Q: The target is L-rhamnose mutarotase from Elsinoe: MSSPKRVCQIVRLKPETFAEYKKIHDEIWPEVLEAIKTVNIGDYSIFLDERDHTLIGVFKYFGNDFDGDMAKFRQNPSMQKWWKITDDMQDTLVKGSTGSTDEKGWWVNLPELFRLE

The starting antibody Fv is: VH: QVQLVQSGAEVKKPGASVKVSCKASGYTGTNFNTSWVRQAPGQGIEWMGWIFSNSERTNYAQKVQGRVTMTTDRSTSTAYMDLRSLRSDDTAVYYCARYVMKPIRDGGYRDDTYVWGQGTTVTVSS VL: DVVMTQSPLSLPVTLGQPASISCRSSQSLKYDYGSPFLNWFQQRPGQSPRRLIYKASNRESGVPDRFSGSGSGTDFTLKISRVEAEDVGFYYCMQFLQLPFTFGGGTKVEIK

Backbone model:
């Protein structure tokens, strides 16, 4: 069987927003969970490197059309409401991006250098 | 440098309302969050709440829940704190504070700063 | 709410001597790995507060190295190795692990 695509991405967390960021993820909206599943994303973790406040998102993608699924994801109204909140807590590394719905991106994708199943 | 400039001192009677403004000057991003704290005479600092500019999401301390409304005007980079049904124990200096992200020069990551306003004295007396 | 307790309330110090301020939280300010969610602020007479130390031990840019912070999950210390005249004022600890954010009662540093 071919392995699912693995995605690793980063953005910065505004340091004072840690408590709120953790709280809204502990109380994540059911419609956000559904949207994530609908675009074939699973095994999703977000880590924090406190040294420079980097959020590190890692997930598996189980679908067949990553670019198509991500386009649908960006157009999902529940995700747009969610990102309006989380974008306020984050500092993007993407020059000129206005938010998670911007085609320029918001999280920066990192290349995978090694995998052990 | 980014500065936060607050509106001037106010004298109010019990039962009135006060609206304090907090405007950023200098370079700022469009997405900002504004925290509000207060300090009664001879007392410590009390966190009142905050507001996010883009989502307008708020979180208020329980002590002021129901009496406070925080708003923003993104076009003028101004945040407002409206405290209603004033009591004498609301006499305090009110401060705003923001985490402010600056554009990164020469491809570096960040040159961020955390800034406070100068304070606004609100006196509630009969 | 997380209760923050500072001591002493008043700290008279001779110029050039060290000063030490204690802060204790009612619960751990540590989340999993990493540094505790505790900041220290300085408020000089007639001025707004400014941050000196973030996450227990990290000095803010532009803060003199005579200021240092240390501590564990519930017990924290701000030290000034040699007090200068400009260090007069109030010092506050604040936790930011959990909303509402809460401050210690403050410590007045004064020259005797």
């Amino acid at each position: 069987m071919s392995s699912p695509k693995r995605v690793c991405q980063i953005v910065r967390l505004k340091p004072e927003t840690f408590a709120e960021y953790k709280k809204i993820h502990d109380e994540i909206w059911p419609e956000v969970l559904e949207a994530i599943k609908t675009v074939n994303i699973g095994d999703y973790s977000i880590f924090l490197d406190e040294r420079d406040h980097t959020l590190i998102g890692v997930f598996k993608y189980f679908g067949n059309d990553f670019d198509g699924d991500m386009a649908k994801f960006r157009q999902n109204p529940s995700m747009q409401k969610w990102w309006k909140i989380t974008d306020d807590m984050q500092d993007t590394l993407v020059k000129g991006s206005t938010g998670s719905t911007d085609e320029k991106g918001w999280w920066v994708n990192l290349p995978e250098l090694f995998r052990l199943e | 440098q980014v500065q936060l400039v607050q509106s001037g001192a106010e004298v109010k009677k019990p039962g009135a309302s006060v609206k304090v403004s907090c405007k950023a000057s200098g370079y700022t991003g469009t997405n900002f969050n504004t925290s509000w704290v207060r300090q009664a005479p001879g007392q410590g600092i009390e966190w009142m709440g905050w507001i996010f500019s883009n989502s307008e999401r708020t979180n208020y301390a329980q002590k002021v829940q129901g009496r406070v409304t925080m708003t923003t005007d993104r076009s003028t980079s101004t945040a407002y704190m409206d405290l209603r049904s004033l009591r004498s124990d609301d006499t305090a200096v009110y401060y705003c504070a923001r985490y402010v992200m600056k554009p990164i020069r020469d491809g570096g990551y960040r040159d961020d700063t955390y800034v406070w306003g100068q304070g606004t004295t609100v006196t509630v007396s009969s | 709410d997380v209760v923050m307790t500072q001591s002493p309330l008043s700290l008279p110090v001779t110029l050039g001597q060290p000063a030490s301020i204690s802060c204790r939280s009612s619960q751990s300010l540590k989340y999993d790995y990493g540094s505790p969610f505790l900041n220290w602020f300085q408020q000089r007479p007639g001025q707004s507060p400014r941050r000196l130390i973030y996450k227990a031990s990290n000095r803010e840019s532009g803060v003199p190295d005579r200021f240092s912070g240390s501590g564990s999950g519930t017990d924290f210390t701000l030290k000034i190795s040699r007090v200068e005249a400009e260090d007069v004022g109030f010092y506050y600890c604040m936790q930011f692990l959990q909303l509402p954010f809460t401050f210690g009662g403050g410590t007045k540093v004064e020259i005797k």

A: Every complex discussed here is modeled, so both structures and binding outcomes are predictions, not measurements.

Q: Numbering runs sequentially along each chain, with H: for heavy, L: for light and no prefix for the target. How is binding affected by phenylalanine in place of H:Tyr99, which lies against Lys14, Pro15 and Glu16 and hydrogen-bonds to Asp91?

A: Hardly at all, by prediction, so tyrosine stays. Phenylalanine at this CDR-H3 position keeps Pro15 and Glu16 but loses Lys14 and the hydrogen bond, suggesting that the hydroxyl adds little.

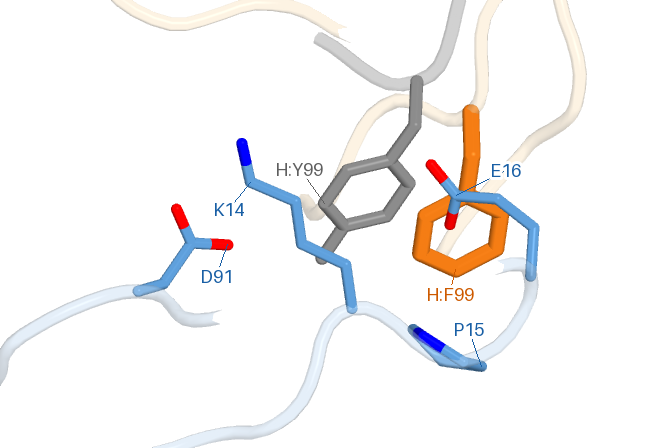
Phenylalanine in place of H:Tyr99, with the old side chain gray, the new one orange, and target residues Lys14, Pro15, Glu16 and Asp91 blue. Only one of the repeated predictions is pictured each time, with dashes for its possible hydrogen bonds; some don't hold up in repeat predictions, and the text doesn't count them.

Q: In CDR-H2, H:Ser55 touches Lys84 and Ile85 and hydrogen-bonds to Asp88 through both backbone and side chain. Does aspartate in its place improve binding?

A: No, predicted binding is worse. Aspartate loses Ile85 and both bonds, and its negative charge probably repels Asp88.

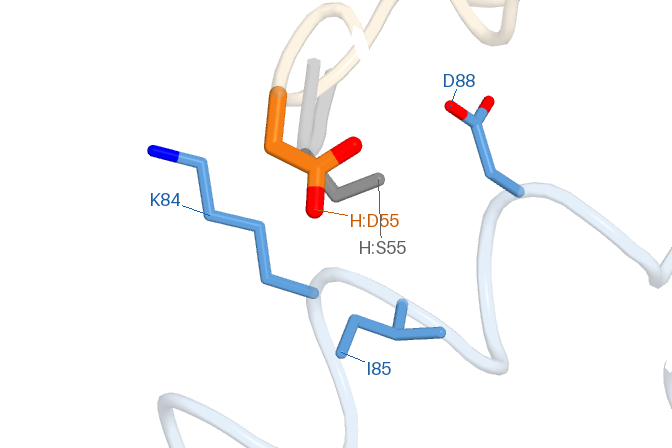
Aspartate in place of H:Ser55, beside Lys84, Ile85 and Asp88.

Q: Neighboring H:Asn54 rests on Lys84 and hydrogen-bonds to Asp88 and the Lys84 backbone. Would arginine in its place give the target a stronger partner?

A: No, an equivalent one is predicted, so asparagine stays. Arginine trades the Lys84 bond for a salt bridge with Asp87 and a bond to the Thr98 backbone. The gains may simply offset the costs.

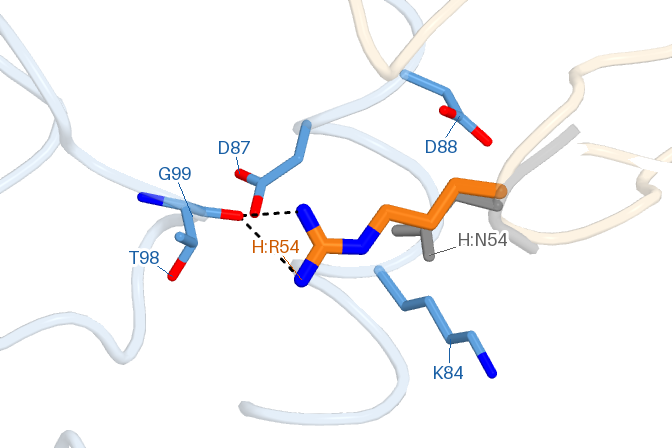
Arginine in place of H:Asn54, near Lys84, Asp87, Asp88 and Thr98.

Q: What happens to binding with histidine in place of H:Arg110, a CDR-H3 residue close to the similarly charged Arg12?

A: Essentially nothing in the model, and the mutation is not kept. Histidine removes the charge pairing but makes no stable contact, so any repulsion was probably mild.

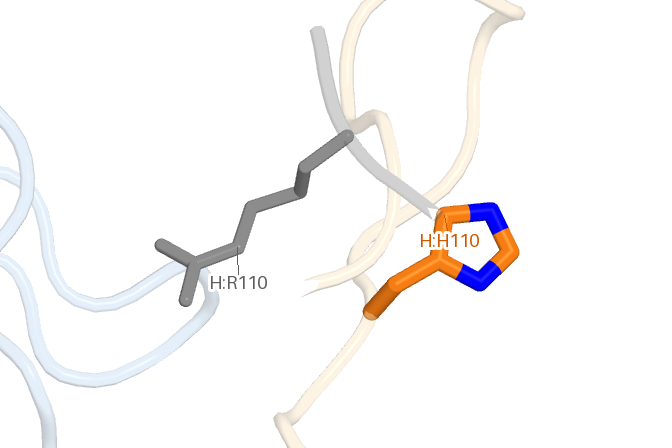
Histidine in place of H:Arg110, with the old binder overlaid on the new pose and no target residue near enough to draw.

Q: H:Phe52 sits against Thr17, Glu20, Asp88 and Met89, and L:Leu97 of CDR-L3 against Phe18. Does binding improve with valine in place of H:Phe52 and histidine in place of L:Leu97?

A: No, it is predicted to be far worse. The model cannot place this variant reliably, so there are no new contacts to read. Shrinking one hydrophobic residue and making another polar could each be costly.

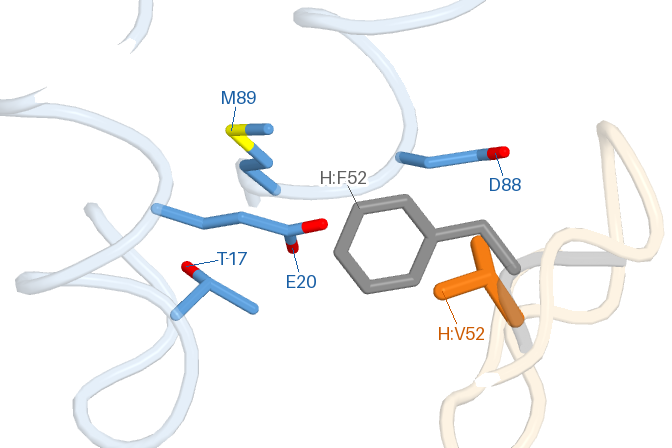
Valine in place of H:Phe52, with Thr17, Glu20, Asp88 and Met89.

Q: Is the antibody a stronger partner with proline in place of that same H:Phe52, plus valine in place of L:Phe101, which only grazes Glu16 and Ala19?

A: No, a weaker one by prediction. Proline keeps only Asp88, and valine has no lasting contact. New hydrogen bonds elsewhere apparently cannot replace a ring spanning two helices, though either mutation could contribute.

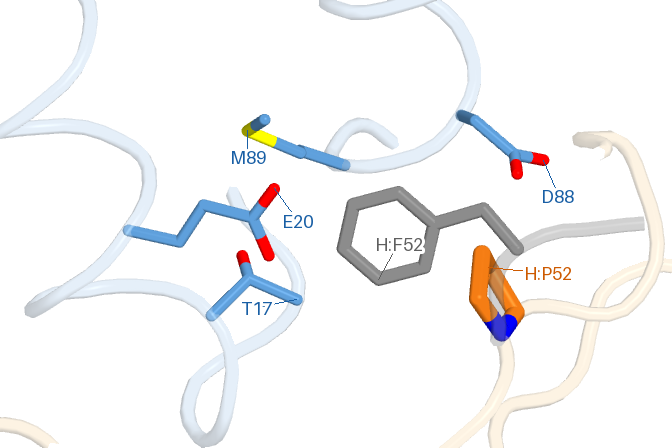
Proline in place of H:Phe52, with Thr17, Glu20, Asp88 and Met89.

Q: How does binding respond to lysine in place of H:Asn54, beside Lys84 and Asp88, and arginine in place of H:Asp112, which has no regular target contact?

A: Positively, in the prediction, and this variant becomes the working design. H:Lys54 reaches Asp87 and the Thr98 backbone. H:Arg112, in CDR-H3, lies along Lys14 and Pro15 and forms salt bridges with Glu16 and Asp91. Arginine at H:54 made the same contacts as lysine without benefit, which hints that the charge reversal matters, but no variant tests it alone.

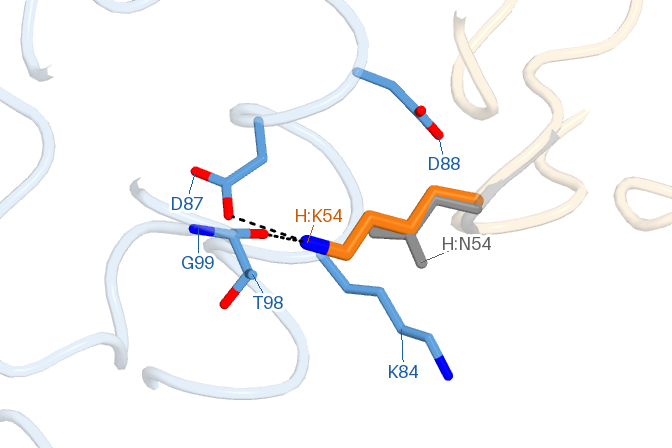
Lysine in place of H:Asn54, near Lys84, Asp87, Asp88 and Thr98.

Q: In CDR-L3, L:Leu99 touches only Glu20. Does phenylalanine in its place make the antibody bind better?

A: Yes, predicted binding rises, and the mutation joins the working design. The ring covers Ala19, Glu20 and Lys23, probably fitting the helix surface more fully. Meanwhile H:Trp50 gives up Thr17 and gains a hydrogen bond to Glu20, and H:Arg57 reaches Ile24.

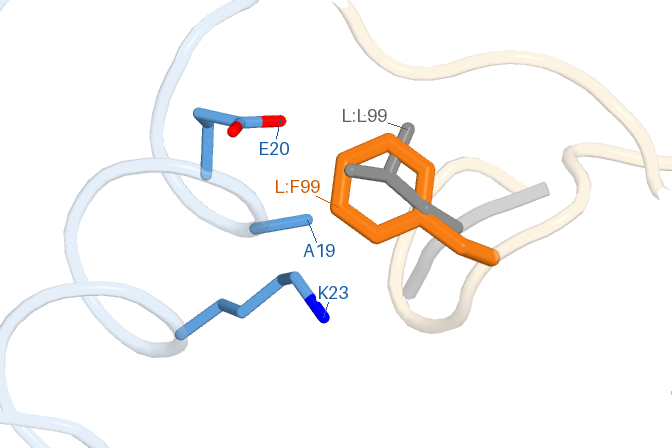
Phenylalanine in place of L:Leu99, beside Ala19, Glu20 and Lys23.

Q: L:Ser35 of CDR-L1 hydrogen-bonds to Glu50, and L:Phe101 now rests on Ala19. Would alanine in place of L:Ser35 and tryptophan in place of L:Phe101 make a stronger partner than the working design?

A: No, a far weaker one is expected. Alanine keeps only the backbone bond to Glu50, and tryptophan shifts to Glu16. L:Phe99 loses Ala19, and H:Trp50 its Glu20 bond. The missing hydroxyl, crowding by the larger ring, or both may be responsible.

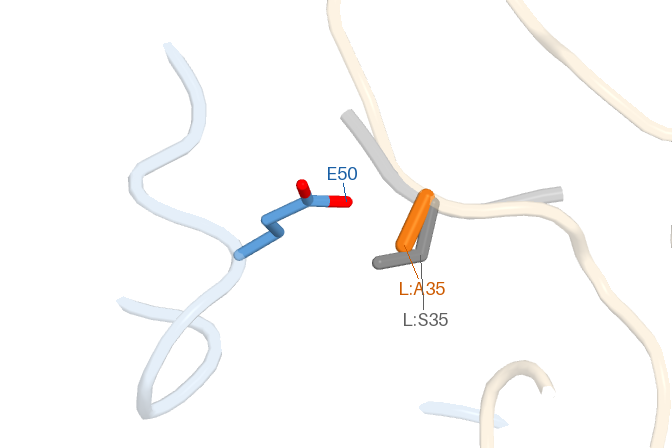
Alanine in place of L:Ser35, beside Glu50.

Q: H:Arg112 currently touches Pro15 and pairs with Asp91, while L:Phe99 covers Ala19, Glu20 and Lys23. How is binding affected by tyrosine in place of H:Arg112 and leucine in place of L:Phe99?

A: Negatively, as modeled. Tyrosine meets Lys14, Pro15 and His53 but offers Asp91 a hydrogen bond instead of a salt bridge. Leucine retreats to Glu20 alone. Undoing the earlier gain could explain the drop, leaving tyrosine's own effect uncertain.

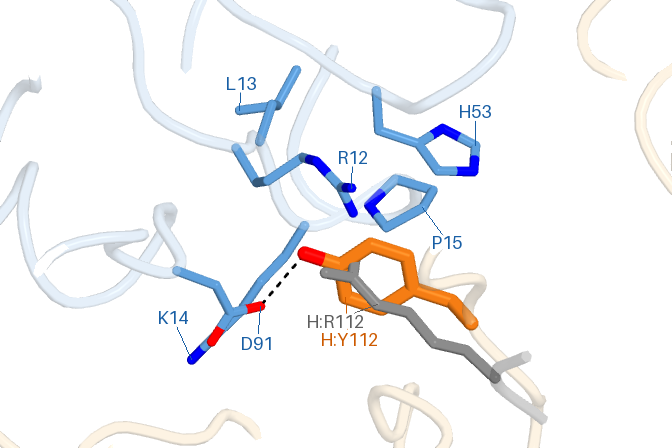
Tyrosine in place of H:Arg112, near Lys14, Pro15, His53 and Asp91.

Q: H:Arg57 of CDR-H2 lies against Glu20 and Ile24, forming a salt bridge with the former, and L:Gly34 just brushes Glu50. Do serine in place of H:Arg57 and proline in place of L:Gly34 improve binding?

A: No, computed binding falls sharply. Serine loses hold of the target, and H:Trp50 loses Glu20. Proline still only skims Glu50, though other light-chain residues gain contacts there. Serine is probably too short, and proline may also strain CDR-L1.

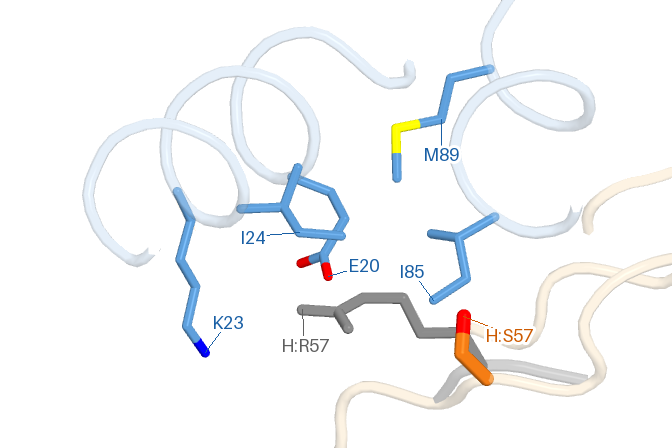
Serine in place of H:Arg57, with Glu20, Ile24, Ile85 and Met89.

Q: Does the target get a stronger partner from alanine in place of H:Ser55, which bonds to Asp88, and glutamine in place of H:Arg112, which pairs with Asp91?

A: No, a much weaker one is predicted. Both positions keep their packing, but the hydroxyl bond to Asp88 and the Asp91 salt bridge disappear, as does the bond from H:Trp50 to Glu20. These acidic residues seem to need well-matched polar partners, although the two mutations' effects cannot be separated.

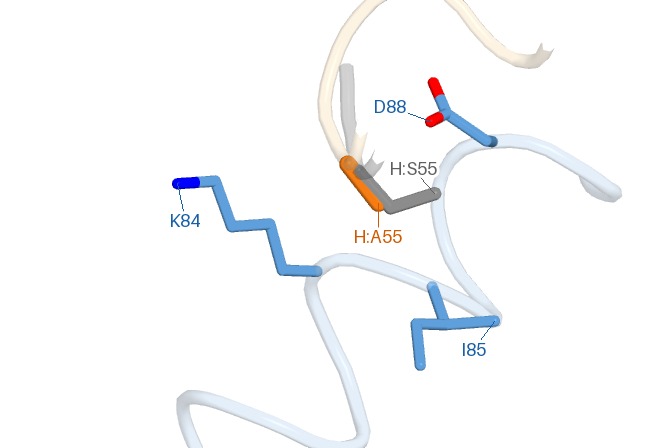
Alanine in place of H:Ser55, beside Lys84, Ile85 and Asp88.

Q: What is the effect of threonine in place of H:Asn59, which hydrogen-bonds to Glu20, with tyrosine in place of L:Phe101, which touches Ala19?

A: Strongly negative, by prediction. Tyrosine keeps Ala19 and adds a bond to the Glu16 backbone, but threonine scarcely reaches Glu20. H:Trp50 loses its Glu20 bond, and H:Arg57 its packing on Glu20 and Ile24. Either mutation may unsettle this network.

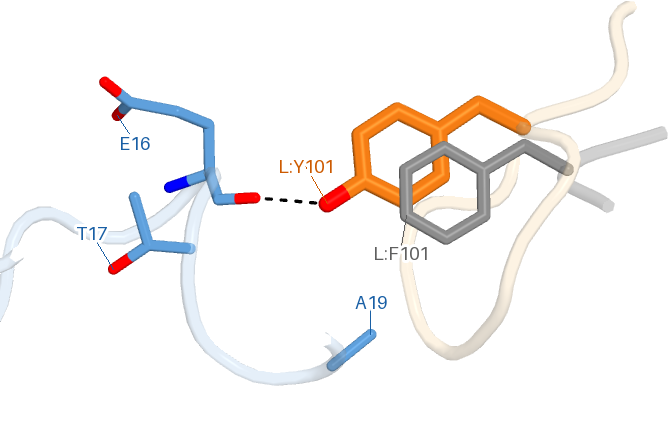
Tyrosine in place of L:Phe101, near Glu16, Thr17 and Ala19.

Q: Is binding better with lysine in place of H:Ser53, which hardly meets Asp88, and lysine in place of H:Arg57, against Glu20 and Ile24?

A: No, it is modeled as far worse. H:Lys53 gains nothing, and adjacent H:Lys54 slips off Lys84. H:Lys57 keeps the Glu20 salt bridge but packs against Ile85 instead of Glu20 and Ile24. Lost packing or the clustering of positive charges in CDR-H2 may be the cause.

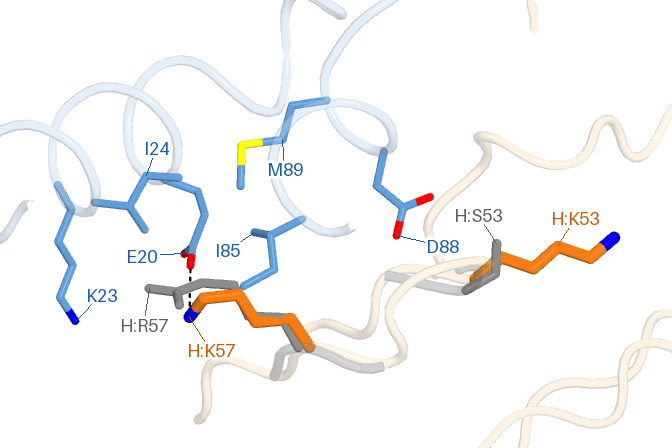
Lysines in place of H:Arg57 and H:Ser53, with Glu20, Ile24, Ile85 and Asp88.

Q: H:Tyr99 now rests on Pro15 and Glu16. How does tryptophan in its place affect binding?

A: Negatively, in the model. Tryptophan retains Glu16 but loses Pro15. Since phenylalanine was tolerated earlier, the site seems to suit a single ring better than a bulkier double one.

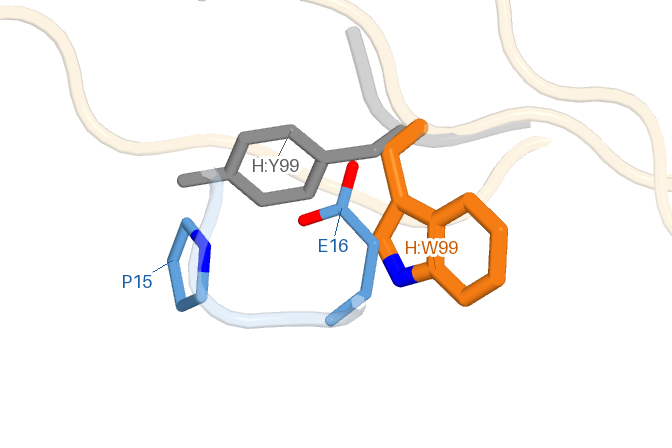
Tryptophan in place of H:Tyr99, beside Pro15 and Glu16.

Q: Would tyrosine in place of H:Arg57, at Glu20 and Ile24, and tyrosine in place of L:Gly34, at the edge of Glu50, make a stronger partner?

A: Yes, a stronger one is predicted, and both enter the working design. H:Tyr57 hydrogen-bonds to Glu20 and nestles against it, Ile24, Ile85 and Met89. L:Tyr34 covers Phe18, Leu48 and Glu50 and bonds to the Leu48 backbone. H:Lys54 loses its Asp87 salt bridge. Burying more nonpolar surface probably outweighs the lost charge pairs, but neither tyrosine can be credited alone.

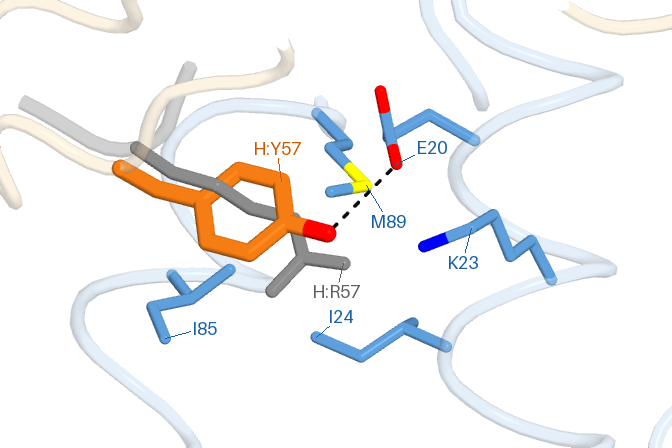
Tyrosine in place of H:Arg57, with Glu20, Ile24, Ile85 and Met89.

Q: Which design comes out best overall?

A: The one carrying H:Lys54, H:Tyr57, H:Arg112, L:Tyr34 and L:Phe99. Its interface is modeled with confidence, and it is predicted to bind far better than the start: VH: QVQLVQSGAEVKKPGASVKVSCKASGYTGTNFNTSWVRQAPGQGIEWMGWIFSKSEYTNYAQKVQGRVTMTTDRSTSTAYMDLRSLRSDDTAVYYCARYVMKPIRDGGYRDRTYVWGQGTTVTVSS VL: DVVMTQSPLSLPVTLGQPASISCRSSQSLKYDYYSPFLNWFQQRPGQSPRRLIYKASNRESGVPDRFSGSGSGTDFTLKISRVEAEDVGFYYCMQFLQFPFTFGGGTKVEIK

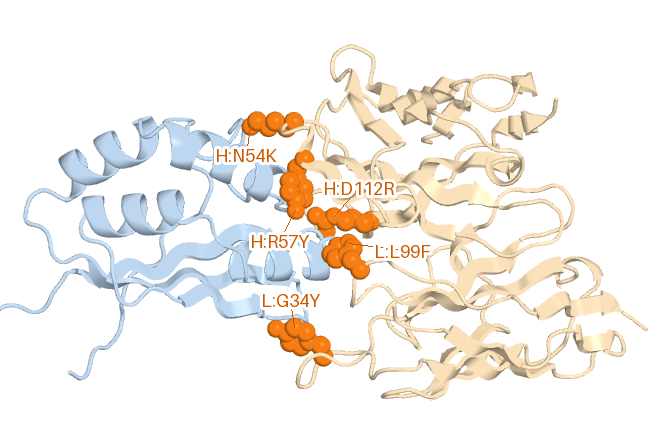
The whole final complex, with the target pale blue, the binder pale orange and the side chains that differ from the start as orange spheres.

Q: What does this target want from a binder?

A: The predictions favor aromatic side chains across its helices: H:Phe52 and H:Tyr57 spanning Glu20 and Met89, L:Phe99 over Ala19 and Lys23, and L:Tyr34 joining L:Tyr31, L:Phe37 and L:Leu97 around Phe18.

They also favor polar partners for its acidic residues: H:Trp50, H:Tyr57 and H:Asn59 for Glu20, the small hydroxyl of H:Ser55 for Asp88, positive H:Arg112 for Asp91, and L:Ser35 and L:Lys55 for Glu50. An extra salt bridge is no guarantee of a gain, as arginine at H:54 shows.

They disfavor negative charge beside Asp88 and tryptophan at H:99. Less certainly, because the evidence comes from paired mutations, they also disfavor shrinking H:52 or H:57, replacing L:Phe101, crowding CDR-H2 with lysines, and removing the side chains that hydrogen-bond to Glu20, Glu50 and Asp88.